The target is UPF0235 protein ENV53_11625 from a Candidatus Aminicenantes bacterium.

Target sequence: MKKIRSEAETLLFKVRVKTKSSRPGVEVLGNDELLVRVRAAPERGQANEELCQLLARYFNRPRQAVTIISGVTSSSKRVVIEGVESASKPASGGKK

Starting nanobody, numbered sequentially along the chain: QVQLVESGGGLVQAGGSLRLSCAASGSTFGLKLMGWYRQAPGKQRDFLAVISRGGTAHYADSVKGRFTISRDNAKNTAYLQMNSLKVEDTAVYYCAAVKYSNPDKDYWGQGTQVTVSS

Modelled complex:
């Protein structure tokens, strides 16, 4: 039982957040830029937690792998995702 | 609790270099991210650089090519090498860290002043 070791990477994305959306999800805008739609209102905490949960699911990572490193109170954020395997990286222009 | 202490700030002439250090102490198991930010008087705190425990670094566009972040996991210390300094780099520089156990809790240092004179 041999496995091929996949390379896990730490990625940084610029993330634009749209709140109060009826269509939550993650859309790739470019190589390092995402649009994330959340159902939550823009109140701090609720929208940020939903954002991180959506990104964790999108990248197939636990919630703890996702960290907002700037823009906590802004619709334009920087987010780090740790441990992303090559198969989970977004294709240019893809949506999941 | 994690305490972060920055050092290495000071007065430097434009075109010069400084190396900042950020030593983490206390409950330092599981430091996932360490980063550098800066704040000039009357301005918002700006992101500069972040480095993962595995050594992967990311930078703000404004400092790419001039600043380099690194870390020594054995010493729980992050560094910021700042080259080709400009007067507009004058600010208080802050170290920040995040643990795996709570990625929403940021730990911050007190800051170190960097002043670039022309």
């Amino acid at each position: 039982m041999k496995k091929i070791r996949s390379e896990a990477e730490t990625l940084l994305f610029k993330v634009r957040v749209k709140t109060k959306s009826s269509r939550p999800g993650v859309e790739v805008l470019g190589n390092d830029e995402l649009l994330v739609r959340v159902r939550a209102a823009p109140e701090r905490g609720q929208a940020n937690e939903e954002l991180c949960q959506l990104l964790a699911r999108y990248f197939n990572r636990p919630r703890q792998a996702v960290t907002i490193i700037s823009g906590v109170t802004s619709s334009s954020k920087r987010v780090v995702i740790e441990g992303v395997e090559s198969a989970s990286k977004p294709a240019s222009g893809g949506k999941k | 609790q994690v305490q972060l202490v920055e050092s290495g700030g000071g007065l430097v002439q434009a075109g010069g270099s400084l190396r900042l250090s950020c030593a983490a102490s206390g409950s330092t198991f599981g430091l996932k991210l360490m980063g550098w930010y800066r704040q000039a008087p009357g301005k918002q705190r700006d992101f500069l650089a972040v480095i993962s425990r595995g050594g992967t670094a990311h930078y703000a566009d404004s400092v790419k090519g001039r600043f380099t972040i690194s870390r020594d996991n054995a010493k729980n210390t992050a560094y910021l090498q700042m080259n080709s300094l400009k007067v507009e780099d004058t600010a208080v520089y802050y170290c920040a860290a995040v643990k795996y156990s709570n990625p929403d809790k940021d730990y911050w240092g007190q800051g170190t002043q960097v002043t670039v004179s022309s």

All structures and binding outcomes here are predictions from modelled interfaces, and none has been measured.

The first variant is Asp104→Ser in the binder's CDR3, where the aspartate forms a salt bridge with target Arg63 but also lies near target Glu49. Predicted affinity increases, and the variant becomes the incumbent. Serine hydrogen-bonds to Arg63, so it probably keeps a useful link while shedding the repulsion from Glu49.

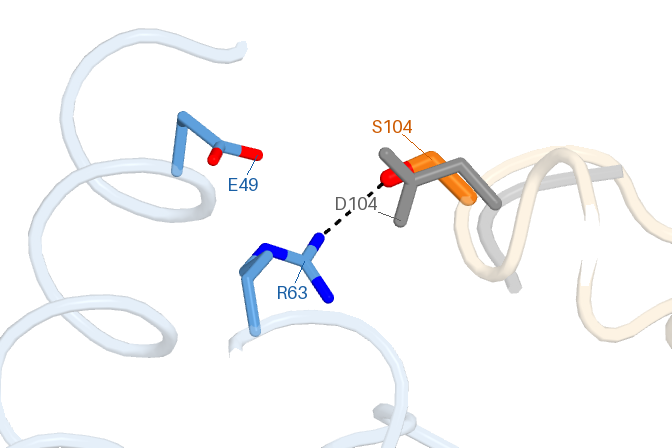
Asp104→Ser beside target Glu49 and Arg63, with the old side chain in gray, the new one in orange and target residues in blue. Only one of the repeated predictions is pictured each time, with dashes for its possible hydrogen bonds; the discussion ignores those that don't recur across predictions.

Ser52→Thr adds a methyl group to a CDR2 residue that rests against target Thr10. The variant scores below the incumbent and is dropped. Threonine still meets Thr10, and binder Lys32 gains packing against target Glu82, so the contacts do not explain the decline.

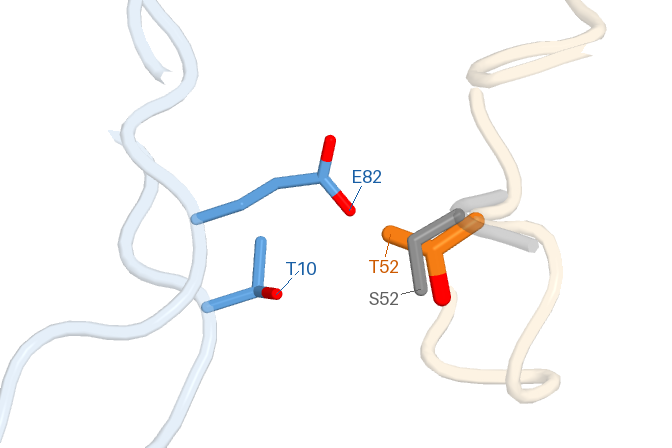
Ser52→Thr with target Thr10 and Glu82.

Val50→Thr alters a CDR2 side chain that lies against Ile69, on a target strand. The modelled interaction gets much weaker, and valine stays. No reliable bound arrangement emerges, so new contacts cannot be described. Since the two residues are similar in shape, the likely cost is placing a hydroxyl against a hydrophobic surface.

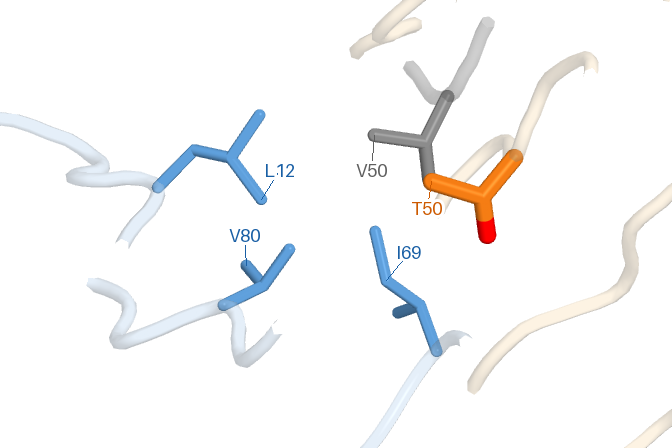
Val50→Thr with target Leu12, Ile69 and Val80.

His58→Trp enlarges a CDR2 residue that hydrogen-bonds to the backbone of target Thr10 and contacts Thr10, Leu11 and Leu12. Predicted affinity decreases, so histidine is kept. Tryptophan reaches both leucines but loses Thr10, and binder Phe47 parts from target Leu12. The larger ring seems unable to reproduce histidine's fit along this strand.

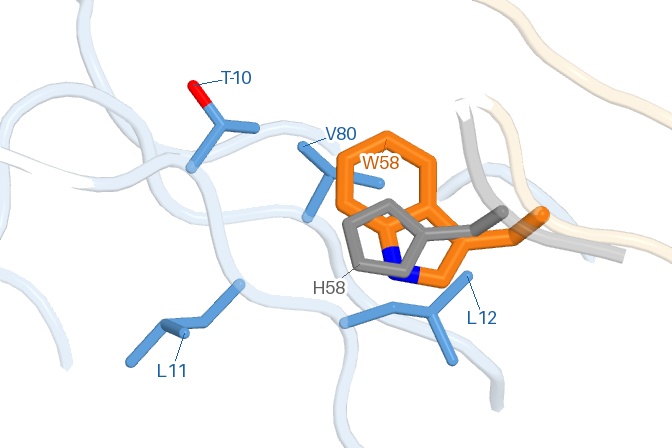
His58→Trp with target Thr10, Leu11, Leu12 and Val80.

Ser52→Asp puts a carboxylate in place of the binder serine touching target Thr10. This variant scores above the incumbent and replaces it. Aspartate keeps the packing and adds a hydrogen bond to Thr10. That bond may outweigh both the nearby negative charge of target Glu82 and a lost contact between binder Phe47 and target Leu12.

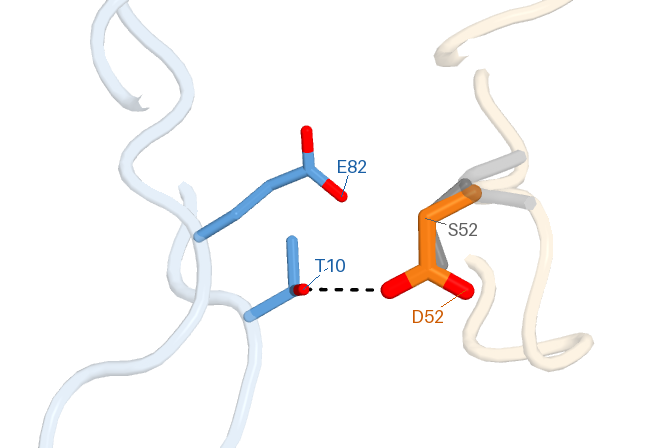
Ser52→Asp with target Thr10 and Glu82.

Asp106→Phe changes a CDR3 residue that has no consistent contact with the target. The modelled interaction gets stronger, and the mutation is carried forward. Phenylalanine lies against target Thr67 and Ile69, and binder Phe47 regains target Leu12. The benefit plausibly comes from covering more of the strand, from removing a negative charge beside it, or from both.

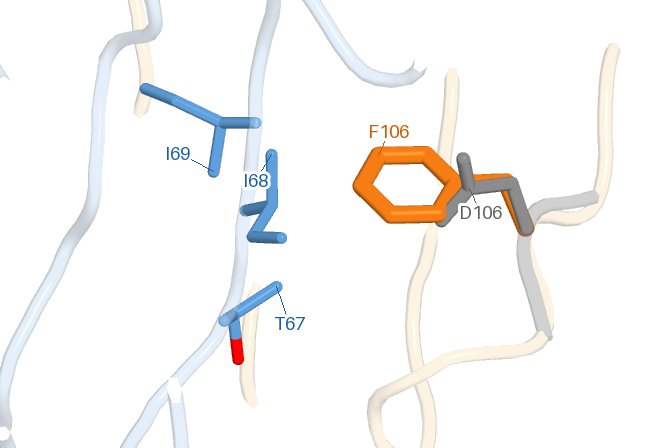
Asp106→Phe with target Thr67, Ile68 and Ile69.

Lys32→Gln removes a CDR1 charge. The lysine forms a salt bridge with target Glu82 and hydrogen-bonds to target Thr67 and the Gln64 backbone. Predicted affinity is essentially unchanged, and the incumbent stands. Glutamine touches and hydrogen-bonds to Glu82, while binder Leu33, Tyr100 and Pro103 pick up contacts that may offset the lost bonds.

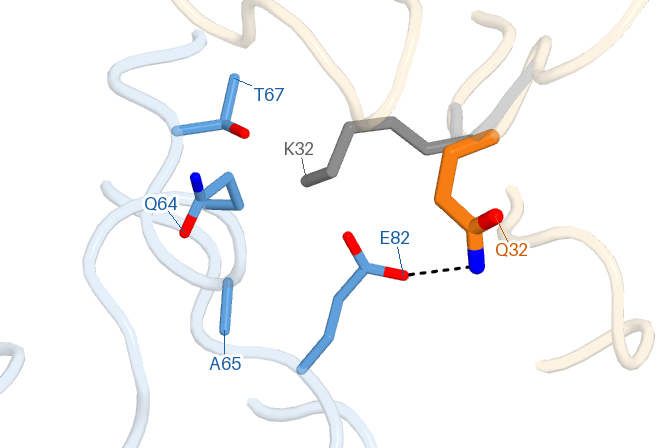
Lys32→Gln with target Gln64, Ala65, Thr67 and Glu82.

Phe106→Lys exchanges the binder's ring on target Thr67 and Ile69 for a flexible, positive side chain. The variant scores level with the incumbent, which keeps phenylalanine. Lysine still lies against Ile69 and hydrogen-bonds to the backbone of target Ile68, suggesting that an aromatic ring is not required.

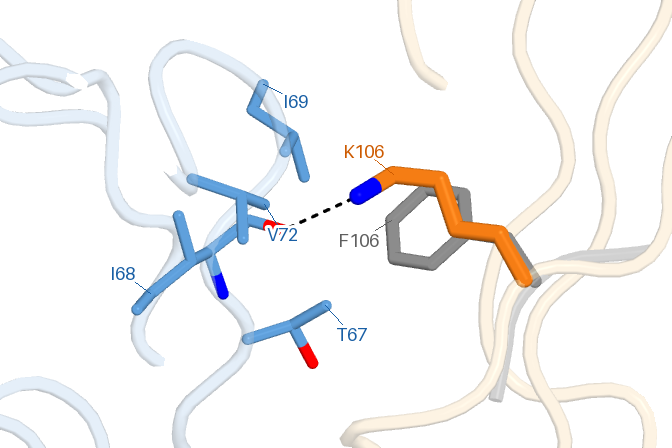
Phe106→Lys with target Thr67, Ile68, Ile69 and Val72.

Asp52→Lys reverses the charge of the binder residue that hydrogen-bonds to target Thr10 near Glu82. Predicted affinity decreases sharply, and the mutation is discarded. Lysine keeps the Thr10 contacts but forms no salt bridge with Glu82. Binder Leu33 loses target Val80 and binder Phe47 loses target Leu12, so the long side chain may unsettle the surrounding packing.

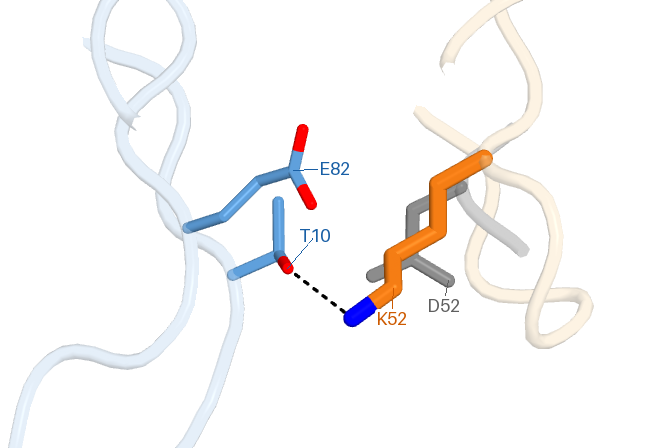
Asp52→Lys with target Thr10 and Glu82.

Pro103→Val replaces a CDR3 proline that leans on Gln64, in a target helix. The modelled interaction is about as strong as before, and proline is retained. Valine makes the same contact, so the rigid ring appears dispensable.

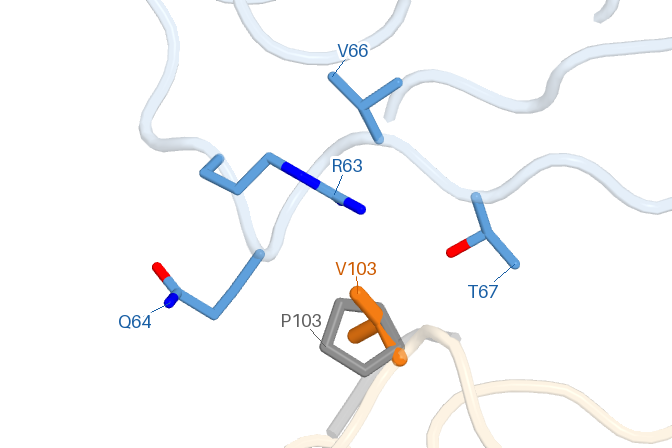
Pro103→Val with target Arg63, Gln64, Val66 and Thr67.

Ser104→Gln lengthens the binder side chain that hydrogen-bonds to target Arg63. Predicted affinity holds steady, leaving serine in place. Glutamine instead touches target Ile68 and bonds to its backbone. Target Thr67 gains a hydrogen bond from the backbone of binder Pro103 but loses contact with binder Val98. The exchanges seem to balance, and both neutral residues avoid the original repulsion from target Glu49.

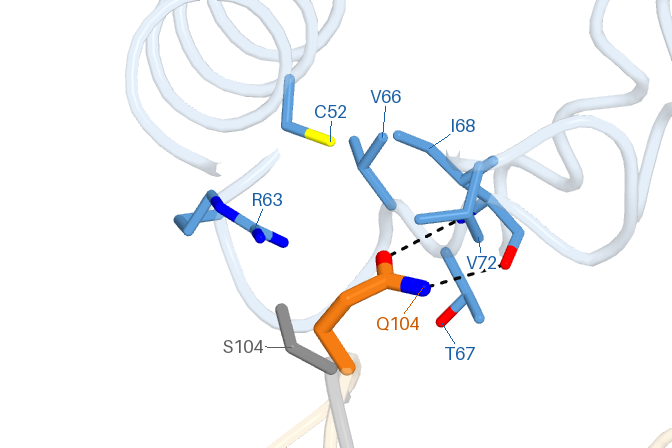
Ser104→Gln with target Arg63, Val66, Thr67 and Ile68.

Phe106→Leu substitutes a smaller hydrophobic group for the binder ring covering target Thr67 and Ile69. It scores on a par with the incumbent and is not adopted. Leucine contacts only Ile69, which implies that reaching Thr67 adds little.

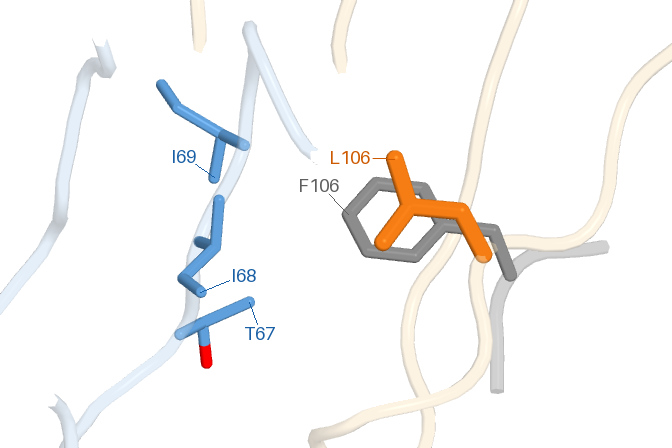
Phe106→Leu with target Thr67, Ile68 and Ile69.

Asp52→Asn neutralizes the binder carboxylate that bonds to target Thr10 and sits near Glu82. Predicted affinity stays about the same, and aspartate remains. Asparagine keeps the Thr10 contacts and adds a hydrogen bond to Glu82. Negative charge therefore looks unnecessary here, though removing it brings no clear gain.

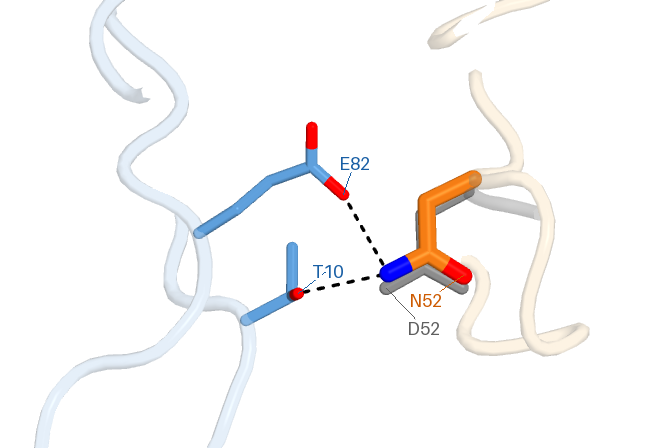
Asp52→Asn with target Thr10 and Glu82.

Tyr100→Asn shrinks a CDR3 residue that only grazes target Gln64 and Glu82. The modelled interaction shows no real change, so the incumbent is kept. Asparagine just brushes Gln64, as might be expected at the margin of the interface.

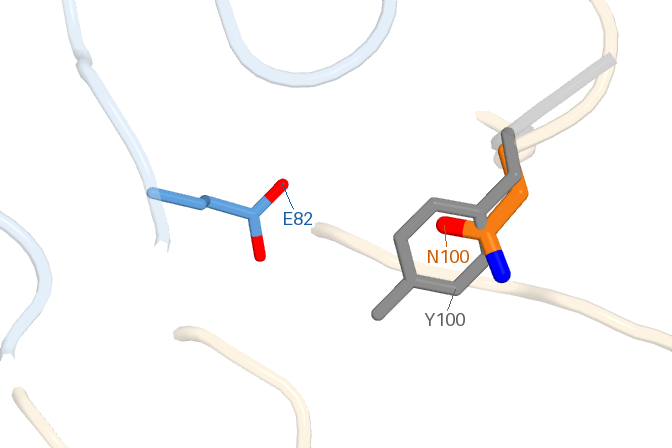
Tyr100→Asn with target Glu82.

Leu33→Pro alters the CDR1 residue nestled against target Thr67 and Val80. The variant scores far below the incumbent and is set aside. Proline trades both contacts for one with target Glu82, and binder Lys32 loses its hydrogen bonds to target Gln64 and Thr67. Proline probably both removes hydrophobic cover and distorts the backbone that positions its neighbour.

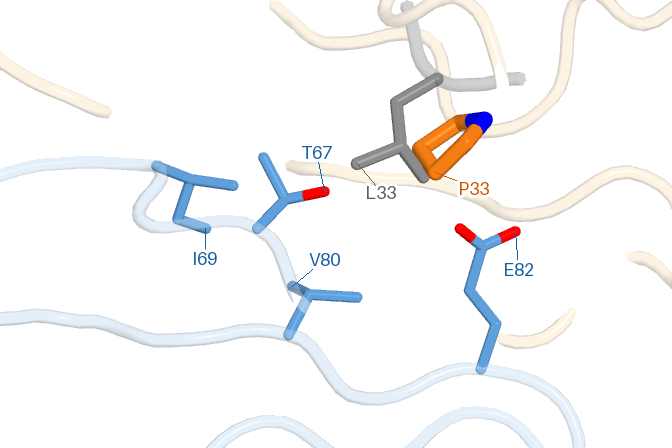
Leu33→Pro with target Thr67, Ile69, Val80 and Glu82.

Phe106→Ile puts a branched aliphatic side chain where the binder's ring meets target Thr67 and Ile69. Predicted affinity is comparable, and phenylalanine stays. Like leucine and lysine, isoleucine touches Ile69, so that shared contact seems to matter more than the exact shape.

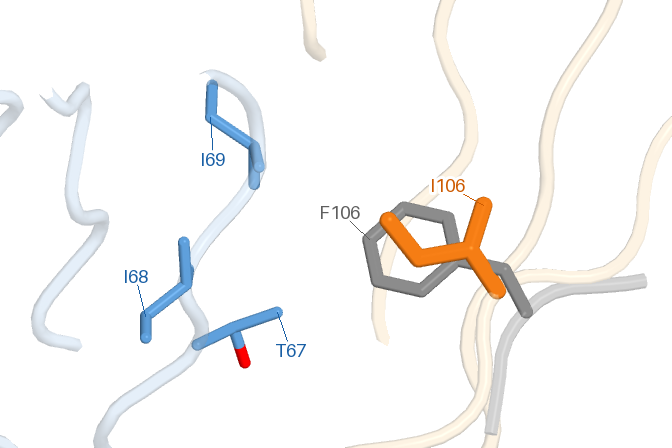
Phe106→Ile with target Thr67, Ile68 and Ile69.

Tyr100→Lys places a positive charge at the binder position that skims target Gln64 and Glu82. The variant scores alongside the incumbent and is not taken up. Lysine makes only glancing contact with Gln64 and no salt bridge with Glu82, so its charge apparently goes unused.

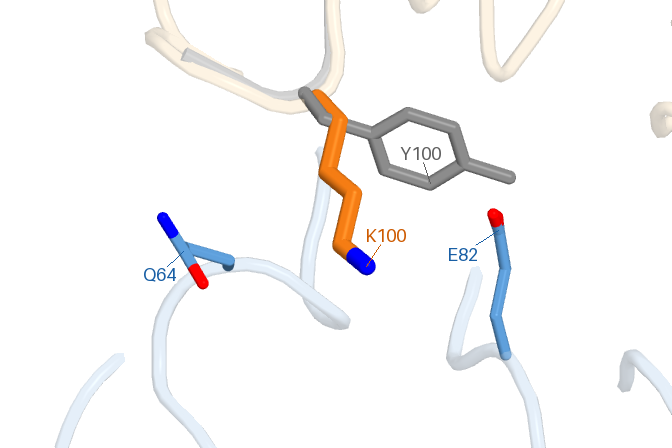
Tyr100→Lys with target Gln64 and Glu82.

Asp52→His swaps the binder carboxylate bonded to target Thr10, close to Glu82, for an imidazole. The modelled interaction is neither clearly stronger nor weaker, and aspartate is kept. Histidine touches both residues and hydrogen-bonds to Glu82, which binder Tyr100 now also contacts. The new bond may compensate for the one lost with Thr10.

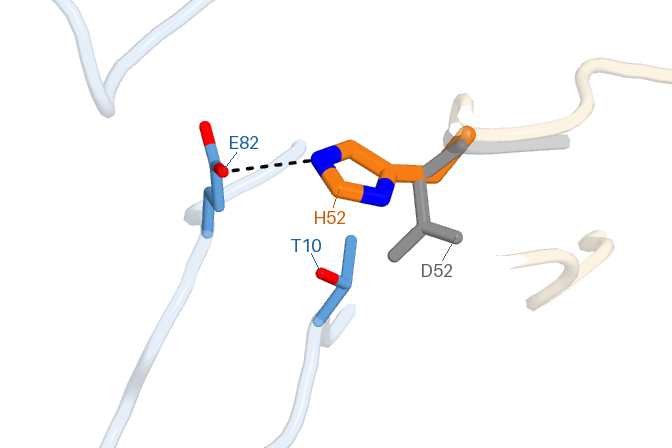
Asp52→His with target Thr10 and Glu82.

The best design overall carries Ser52→Asp/Asp104→Ser/Asp106→Phe. Its predicted affinity is far above that of the starting nanobody, and its interface is modelled with confidence.

Final sequence: QVQLVESGGGLVQAGGSLRLSCAASGSTFGLKLMGWYRQAPGKQRDFLAVIDRGGTAHYADSVKGRFTISRDNAKNTAYLQMNSLKVEDTAVYYCAAVKYSNPSKFYWGQGTQVTVSS

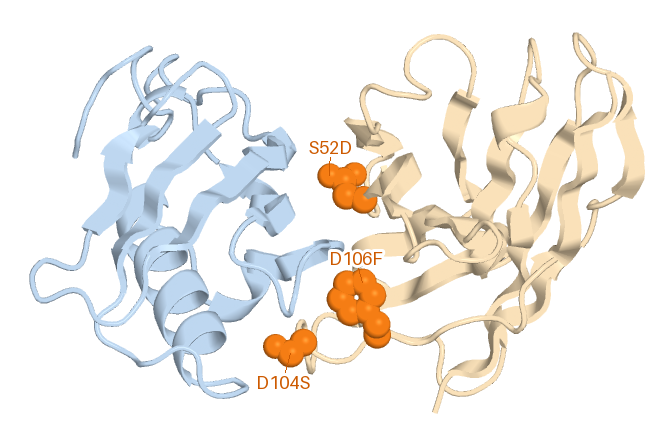
The final complex, with the target in pale blue, the binder in pale orange and the side chains that differ from the start as orange spheres.

The predictions favor a binder that covers target Leu12, Thr67, Ile69 and Val80 with nonpolar side chains, here Leu33, Phe47, Val50 and Val98. Binder position 106 does best reaching target Ile69, which Phe, Leu, Ile and Lys all do to similar effect.

Around that patch, the models favor well-fitted polar groups: binder His58 on the backbone of target Thr10, Asp, Asn or His at binder position 52 bonding to Thr10 or Glu82, and neutral Ser or Gln at 104. Binder position 32 accepts Lys or Gln facing target Glu82, while 100 and 103 tolerate the changes tried. Binder Tyr37 bonds to the backbone of target Ile69 and binder Asp61 pairs with target Lys14, but neither is varied.

The binder residues predicted to be most costly are Thr at 50, Pro at 33 and Lys at 52. The models also disfavor Thr at 52, Trp at 58, and Asp at 104 or 106.